Side-chain preferences of a minibinder against a Paenibacillus SAF domain-containing protein

The target is a SAF domain-containing protein from Paenibacillus, modelled with this sequence: MDKIMTVSLAFDHKEEGTILVGVNPELDSLSYPEIESKIGDRIILKHDDHETIHEVRSIQISNSMANKKNIGISVGKNITTKDIQVGSVVYSHK

The starting design is a minibinder of 91 residues: NSRTFGAGFYYYTHSHIAKVAKITIKKLLNFPTLSKETRKEVDKIIKFYYKTKEKAKKASSPKEKDKLRKEVFDAVIDLIVILKDAEKAAN

This is the structural model for those sequences.
Amino acid sequence: MDKIMTVSLAFDHKEEGTILVGVNPELDSLSYPEIESKIGDRIILKHDDHETIHEVRSIQISNSMANKKNIGISVGKNITTKDIQVGSVVYSHK
Amino acid sequence: NSRTFGAGFYYYTHSHIAKVAKITIKKLLNFPTLSKETRKEVDKIIKFYYKTKEKAKKASSPKEKDKLRKEVFDAVIDLIVILKDAEKAAN
Repeated sequence: MDKIMTVSLAFDHKEEGTILVGVNPELDSLSYPEIESKIGDRIILKHDDHETIHEVRSIQISNSMANKKNIGISVGKNITTKDIQVGSVVYSHK
Repeated sequence: NSRTFGAGFYYYTHSHIAKVAKITIKKLLNFPTLSKETRKEVDKIIKFYYKTKEKAKKASSPKEKDKLRKEVFDAVIDLIVILKDAEKAAN
């Protein structure tokens, strides 16, 4: 399992569904396509001993003014932010 | 074709991001154990956030508004990360 990010913020978006936003300093040097490739089509959301698997619907990557990459992942409308704990860790599903 | 978020994503999320920013800024400004260096970084990001938010309100084109709102979004994430790091270090 490759760590993608720690969730800093989650919110529900009318059109994109539930969005997970996070950071991972180990990925800051990678290009957008390299990060998208690491994420793949499915992710594992882990908090404590609980894991859930989600389809990746959309990805948005941006650079902050501190040259850190902010990674946004939409997992669609089948869940809501009530199912997501801030500080959860996102892994690629291999 | 990449699977990015739809057009206008930052435009449609800006009110939610403003709510998150208000809470995050309040917690950071009242955080008793921030180092002087971290306080300076926080102050820079807060200043950039308010300046950029004001620019986005005044921008006339949707494309420019969206660009500026993306910068606002990213500034808020930076503040959240600093806050969470500070909370972790205090525990």

Every structure and binding outcome described here is computed rather than measured.

The site lies mostly on the target's strands. A loop near the binder's N-terminus runs alongside target S58, I59 and Q60, with binder R3 reaching target D41 and binder F5 lying by target I19 and G72. The binder's first helix covers target L9, F11 and H13, and its second meets target M65. Its third crosses both the nonpolar target residues V21 and V23 and a polar patch made of S62, S64 and N70. Each step edits the best design so far, called the template, and is judged against it.

Step 1, K70E, gives a better predicted binder and becomes the template. This third-helix position rests against target S62 as either lysine or glutamate. Reversing the charge may suit the local electrostatics, but the unchanged contact does not explain the gain.

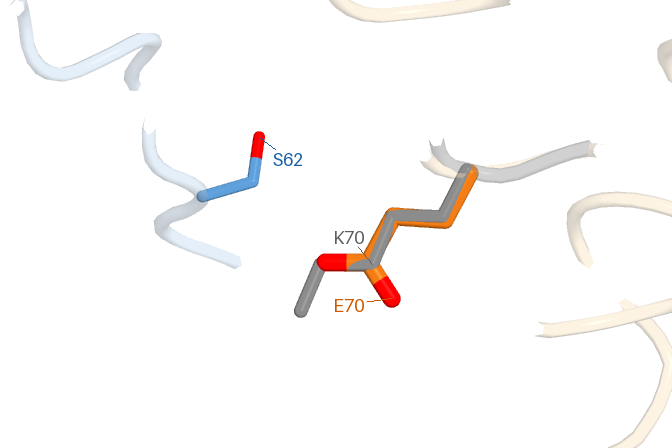
K70E beside target S62, with the old side chain in gray, the new one in orange and the target's residues in blue. In every panel, a dashed line is a polar contact in that particular model; only those that persist from model to model count as bonds in the text.

Step 2, D78T, comes out far behind in the prediction. In the third helix, binder D78 forms a hydrogen bond with target S64, whereas threonine only grazes that residue. The carboxylate probably offers a reach and geometry that threonine's hydroxyl cannot match, and the template keeps it.

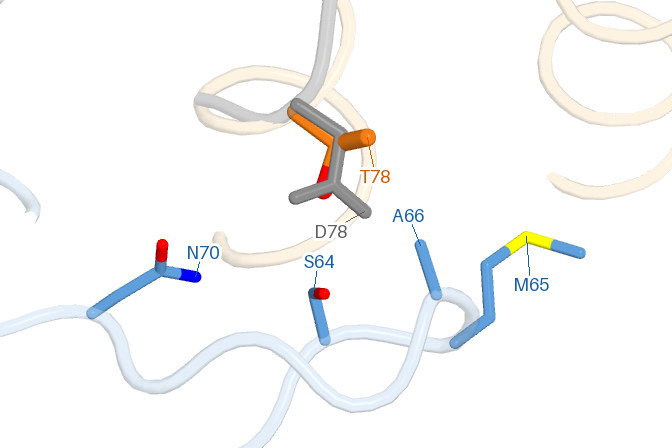
D78T with target S64, M65, A66 and N70.

With F5V in step 3, the modelled interaction gets much weaker. The phenylalanine of the binder's loop nestles among target E16, I19, S58, I59, Q60, G72 and I73, while valine meets only Y32 and Q60. The hydrogen bonds from the backbone of binder residues 3, 5 and 6 to target I59, Q60 and E16, respectively, also disappear. This suggests that the ring holds the whole loop in place.

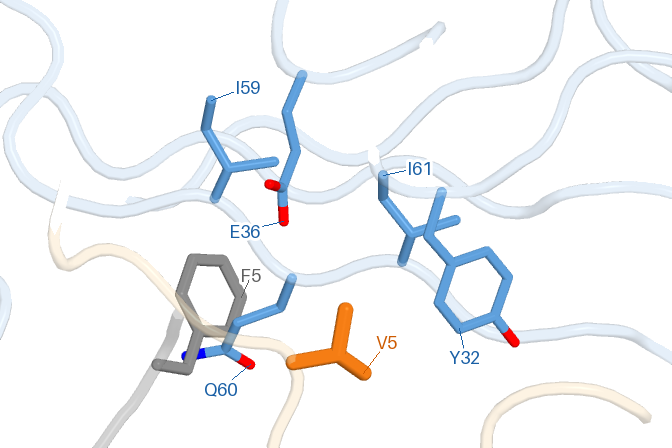
F5V near target Y32, E36, I59, Q60 and I61, with the old binder laid onto the new pose.

Step 4, V81L, is predicted to bind worse. Both side chains reach from the third helix to target V23, so the contacts leave the loss unexplained. Leucine is similarly hydrophobic but longer, and may fit the space less comfortably.

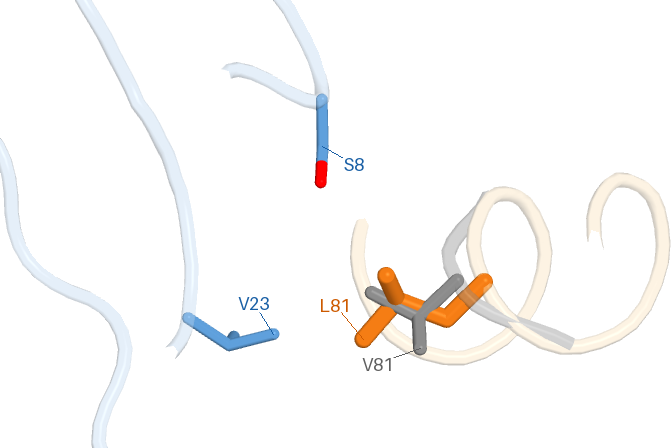
V81L beside target S8 and V23.

Step 5 combines R3D and Y12Q and yields a far poorer predicted binder. In the loop, binder R3 makes a salt bridge with target D41, a hydrogen bond to the backbone of G40 and a backbone pairing with I59. Aspartate keeps none of these, and binder G6 loses its bond to target E16. In the first helix, glutamine replaces the tyrosine's packing against target H13 with a hydrogen bond. Placing a short acidic side chain where arginine met an acid is the likelier cause, although neither edit is tested alone.

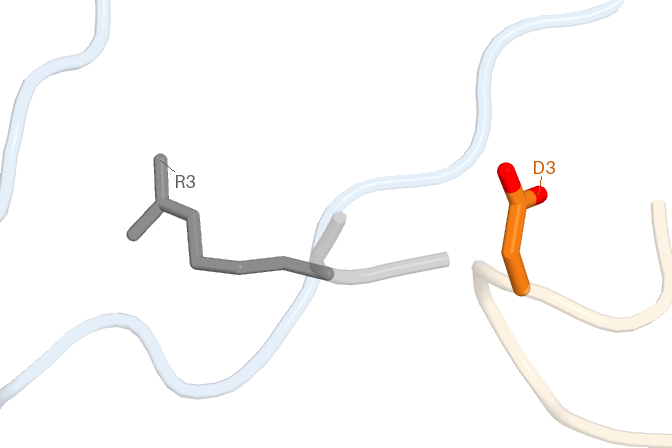
R3D, with the old binder laid onto the new pose and no target residue near enough to draw.

Step 6, F5S with D74N, falls far behind in the prediction. Serine merely brushes target I59, Q60 and I61, and the loop again loses its backbone hydrogen bonds, even as binder F9 and Y10 come against target Q60. In the third helix, asparagine keeps the aspartate's hydrogen bond to target N70 but drops the one to S62. The loop's behaviour resembles that with F5V, so the cost of D74N itself is unclear.

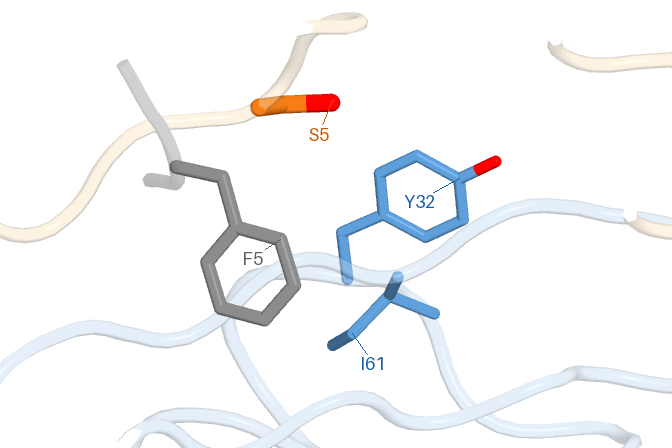
F5S near target Y32 and I61, with the old binder superimposed on the new pose.

In step 7, F9S greatly weakens the modelled interaction. Binder F9, in the first helix, lies against target F11, H13 and I19, and serine finds no lasting contact. The neighbouring loop also loses its hydrogen bonds to target Q60 and E16. Since binder F5 and F9 both touch target I19, the rings plausibly work as one hydrophobic cluster.

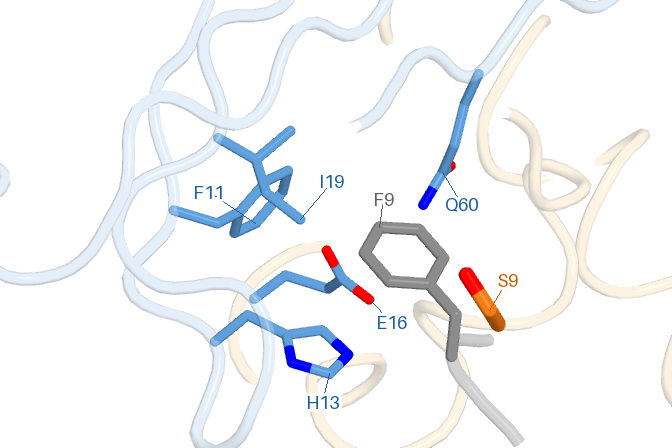
F9S with target F11, H13, E16, I19 and Q60.

Step 8, V20N, is a poorer predicted binder. Valine in the first helix sits against target L9, which asparagine hardly reaches. A polar amide is probably a poor partner for leucine, whose side chain offers no hydrogen bond in return for displaced water.

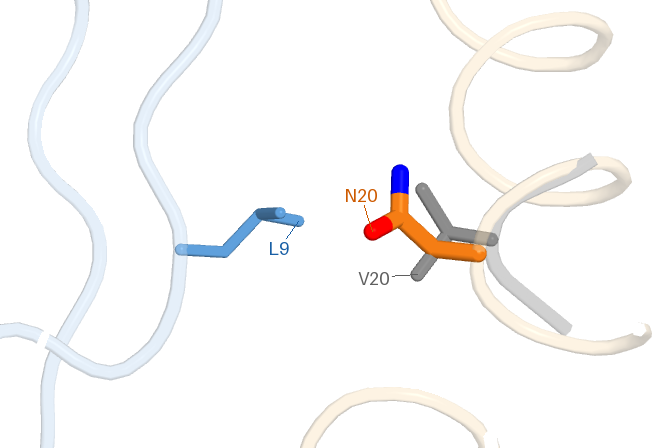
V20N beside target L9.

Step 9 pairs K44I with D78A and is predicted to bind much worse. Binder K44, in the second helix, has only a glancing contact with target M65, and isoleucine has no stable one. Alanine at 78 gives up the hydrogen bond to target S64. The edits are not separated, but the result agrees with D78T in suggesting that this bond matters.

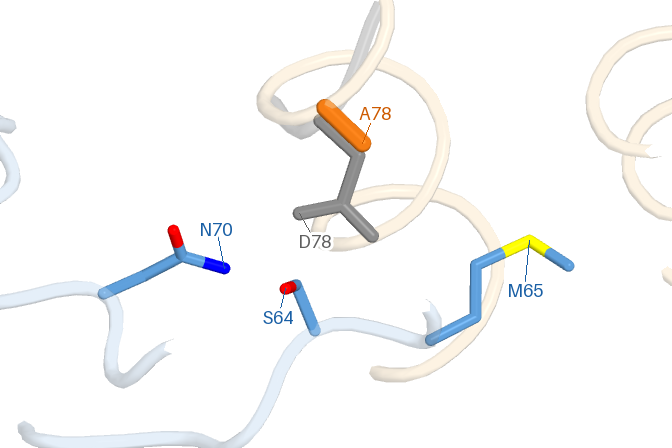
D78A with target S64, M65 and N70.

Step 10, Y12D with H16F, comes out ahead in the prediction, and both first-helix edits join K70E in the template. Aspartate stays against target H13 and adds a hydrogen bond to it. Phenylalanine keeps the histidine's contact with target F11 and extends to L9, putting a nonpolar ring on a nonpolar surface. Binder K44 also settles against target M65. Either edit, or both, could account for the gain.

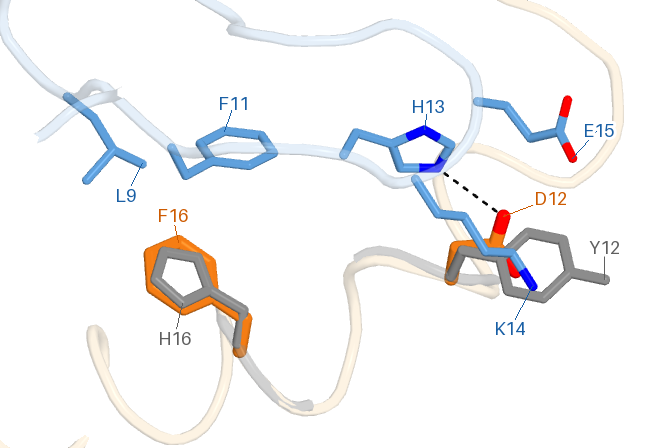
Y12D and H16F with target L9, F11, H13, K14 and E15.

Step 11, T4G with I77M, leaves predicted binding about the same, so neither edit is kept. Loop position 4 only skims target S58, I59 and Q60, with or without a side chain. In the third helix, methionine covers target L9, V21 and N70 just as isoleucine does. Both edits appear tolerated, though opposing effects could cancel.

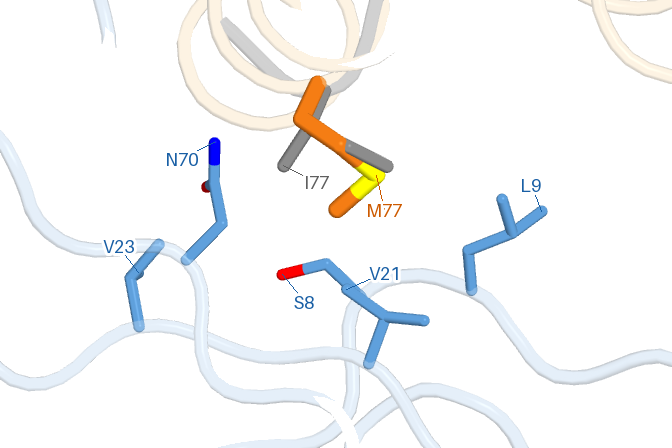
I77M with target S8, L9, V21, V23 and N70.

With I77Y and K84M in step 12, the modelled interaction gets far weaker. The binder adopts a different pose, in which tyrosine leaves the isoleucine's site for target V23, D28, K68 and K69 and forms a hydrogen bond with D28. Further along the third helix, position 84 trades a faint contact with target V86 for packing against S8 and V23. Tyrosine may be too bulky for the original site, although K84M could contribute. New contacts need not mean a better fit.

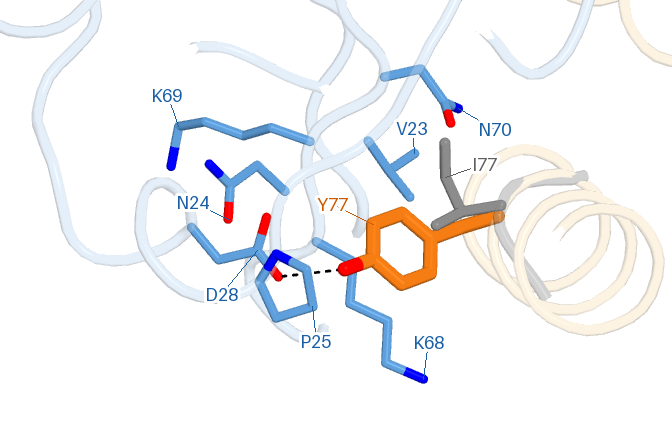
I77Y near target V23, D28, K68 and K69, with the old binder laid onto the new pose.

Step 13, F5I, is a much poorer predicted binder. Isoleucine lies against target Y32 and E36, away from the phenylalanine's pocket. The loop loses its backbone hydrogen bonds, and binder F9 slips off target F11. As with valine, hydrophobicity alone seems insufficient, perhaps because a branched side chain cannot imitate a flat ring.

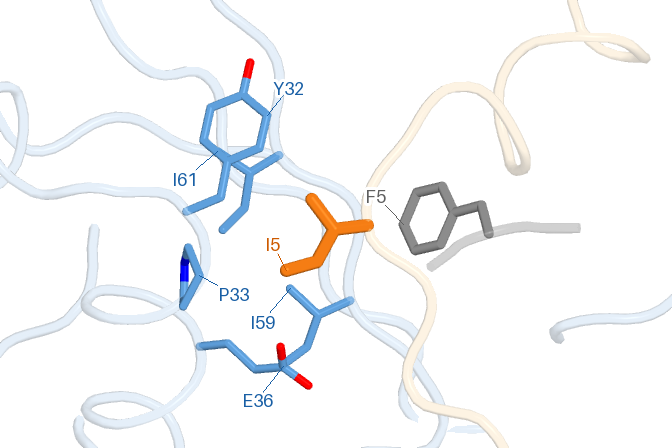
F5I near target Y32, P33, E36, I59 and I61, with the old binder overlaid on the new pose.

Step 14, R69Y with I77M, is predicted to bind better, and both third-helix edits enter the template. Position 69 has no persistent target contact before or after, and methionine again keeps the isoleucine's partners. Elsewhere, binder F9 gains contact with target E16 and binder D74 with target S62 and N63, while binder D12 eases away from target H13. The level result with I77M in step 11 hints at an indirect effect of R69Y, but neither edit is isolated and their own contacts do not explain the gain.

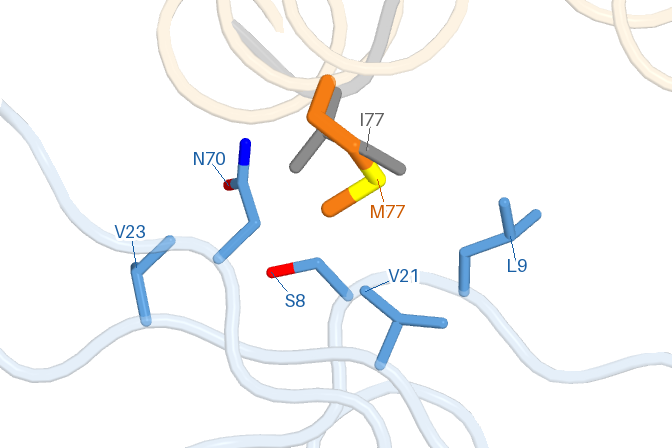
I77M among target S8, L9, V21, V23 and N70.

Step 15, F48W, comes out roughly level in the prediction, and the template keeps phenylalanine. Either ring reaches from the second helix to target M65, and the larger one finds no additional partner.

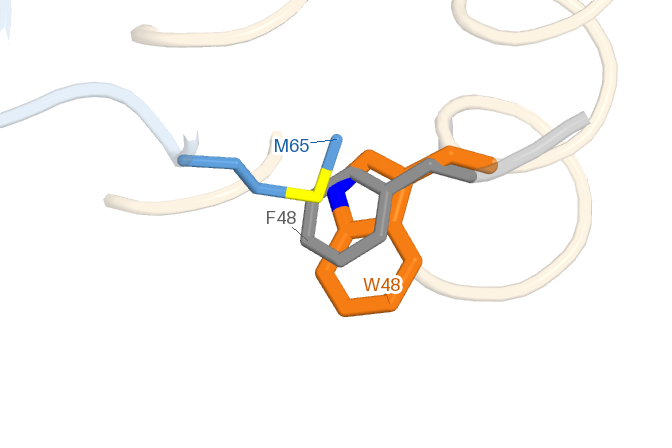
F48W beside target M65.

Step 16, F73E with D74Y, gives a far poorer predicted binder. In the template's third helix, F73 covers target F11 and V21, while D74 forms hydrogen bonds with target S62 and N70. The variant cannot be placed reliably on the target, so its contacts are unknown. A charge on the nonpolar surface and a bulky ring in the polar patch are both plausible causes.

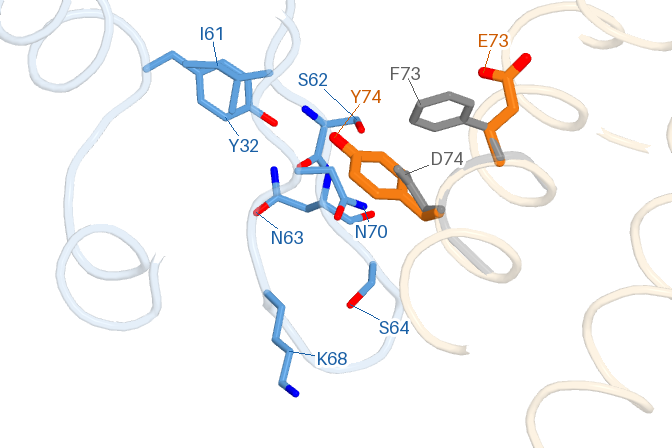
D74Y and F73E near target S62, N63, S64 and N70, with the variant laid onto the earlier design's pose.

Step 17 introduces F5M and M77R, and the modelled interaction becomes much weaker. The binder sits differently, with methionine at 5 against target Y32, E36, I59 and I61. Arginine at 77 leaves target L9, V21 and N70 for V23, K68 and K69 and a salt bridge with D28. Losing the loop's ring or bringing charge to a largely nonpolar site could each drive the shift.

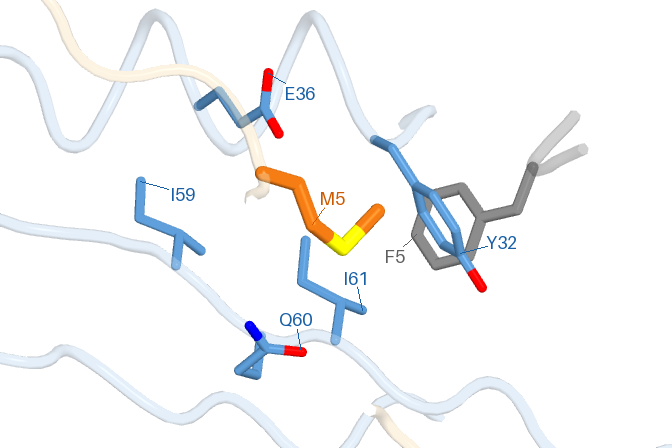
F5M near target Y32, E36, I59, Q60 and I61, with the old binder laid onto the new pose.

Step 18, F5P with D12M, is predicted to bind far worse. Proline, which has neither an aromatic ring nor a backbone NH, makes no sustained target contact. The loop's backbone hydrogen bonds vanish, and binder F9 moves from target F11 toward S58, I59 and Q60. Position 12 only grazes target H13 in either form, making F5P the more probable cause.

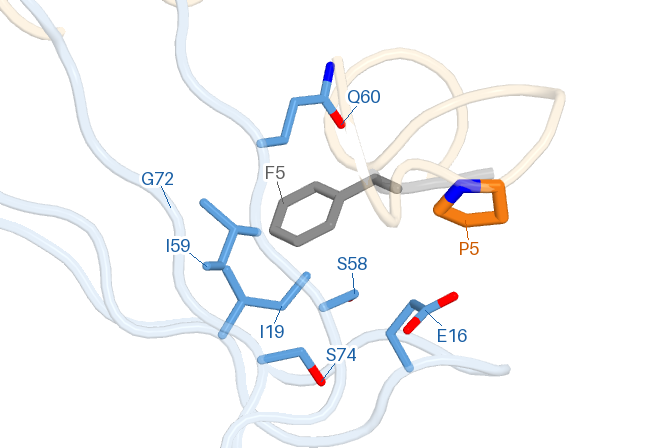
F5P with target E16, I19, S58, I59, Q60, G72 and S74.

The best design overall is the template from step 14, carrying Y12D, H16F, R69Y, K70E and I77M. It is a far better predicted binder than the start, and its interface is modelled with confidence.

Its sequence is: NSRTFGAGFYYDTHSFIAKVAKITIKKLLNFPTLSKETRKEVDKIIKFYYKTKEKAKKASSPKEKDKLYEEVFDAVMDLIVILKDAEKAAN

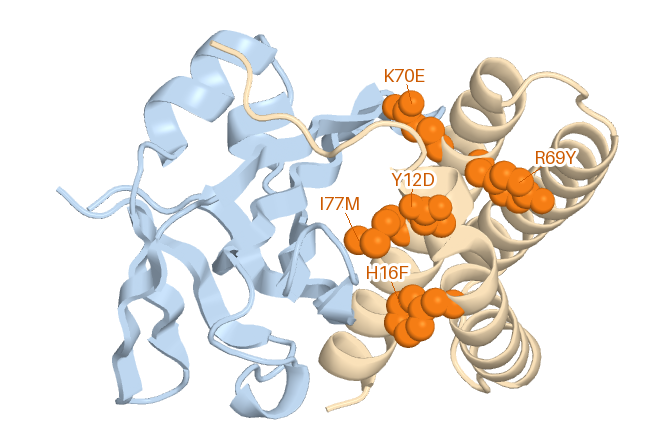
The whole final complex, with the target in pale blue, the binder in pale orange and the side chains that differ from the start as orange spheres.

Against this target, the predictions favor phenylalanine at binder positions 5 and 9, around target I19, together with a loop whose backbone bonds to target E16, I59 and Q60. Every variant that replaces F5 falls far behind, even when the replacement is hydrophobic. They also favor aspartate at 78 for target S64 and, on the evidence of paired edits only, arginine at 3 for target D41 and aspartate at 74 for target S62 and N70.

Over target L9, F11, V21 and V23, the predictions favor nonpolar side chains of fitting size: phenylalanine at binder 16 and 73, valine at 20 and 81, and methionine or isoleucine at 77. Glutamate is preferred to lysine at 70, position 48 accepts phenylalanine or tryptophan, and binder D12, F16, Y69 and M77 are supported only as members of pairs. The predictions argue against serine at 9, asparagine at 20, threonine or alanine at 78 and leucine at 81, and, less directly, against an acid at 3 or 73, tyrosine at 74, and tyrosine or arginine at 77.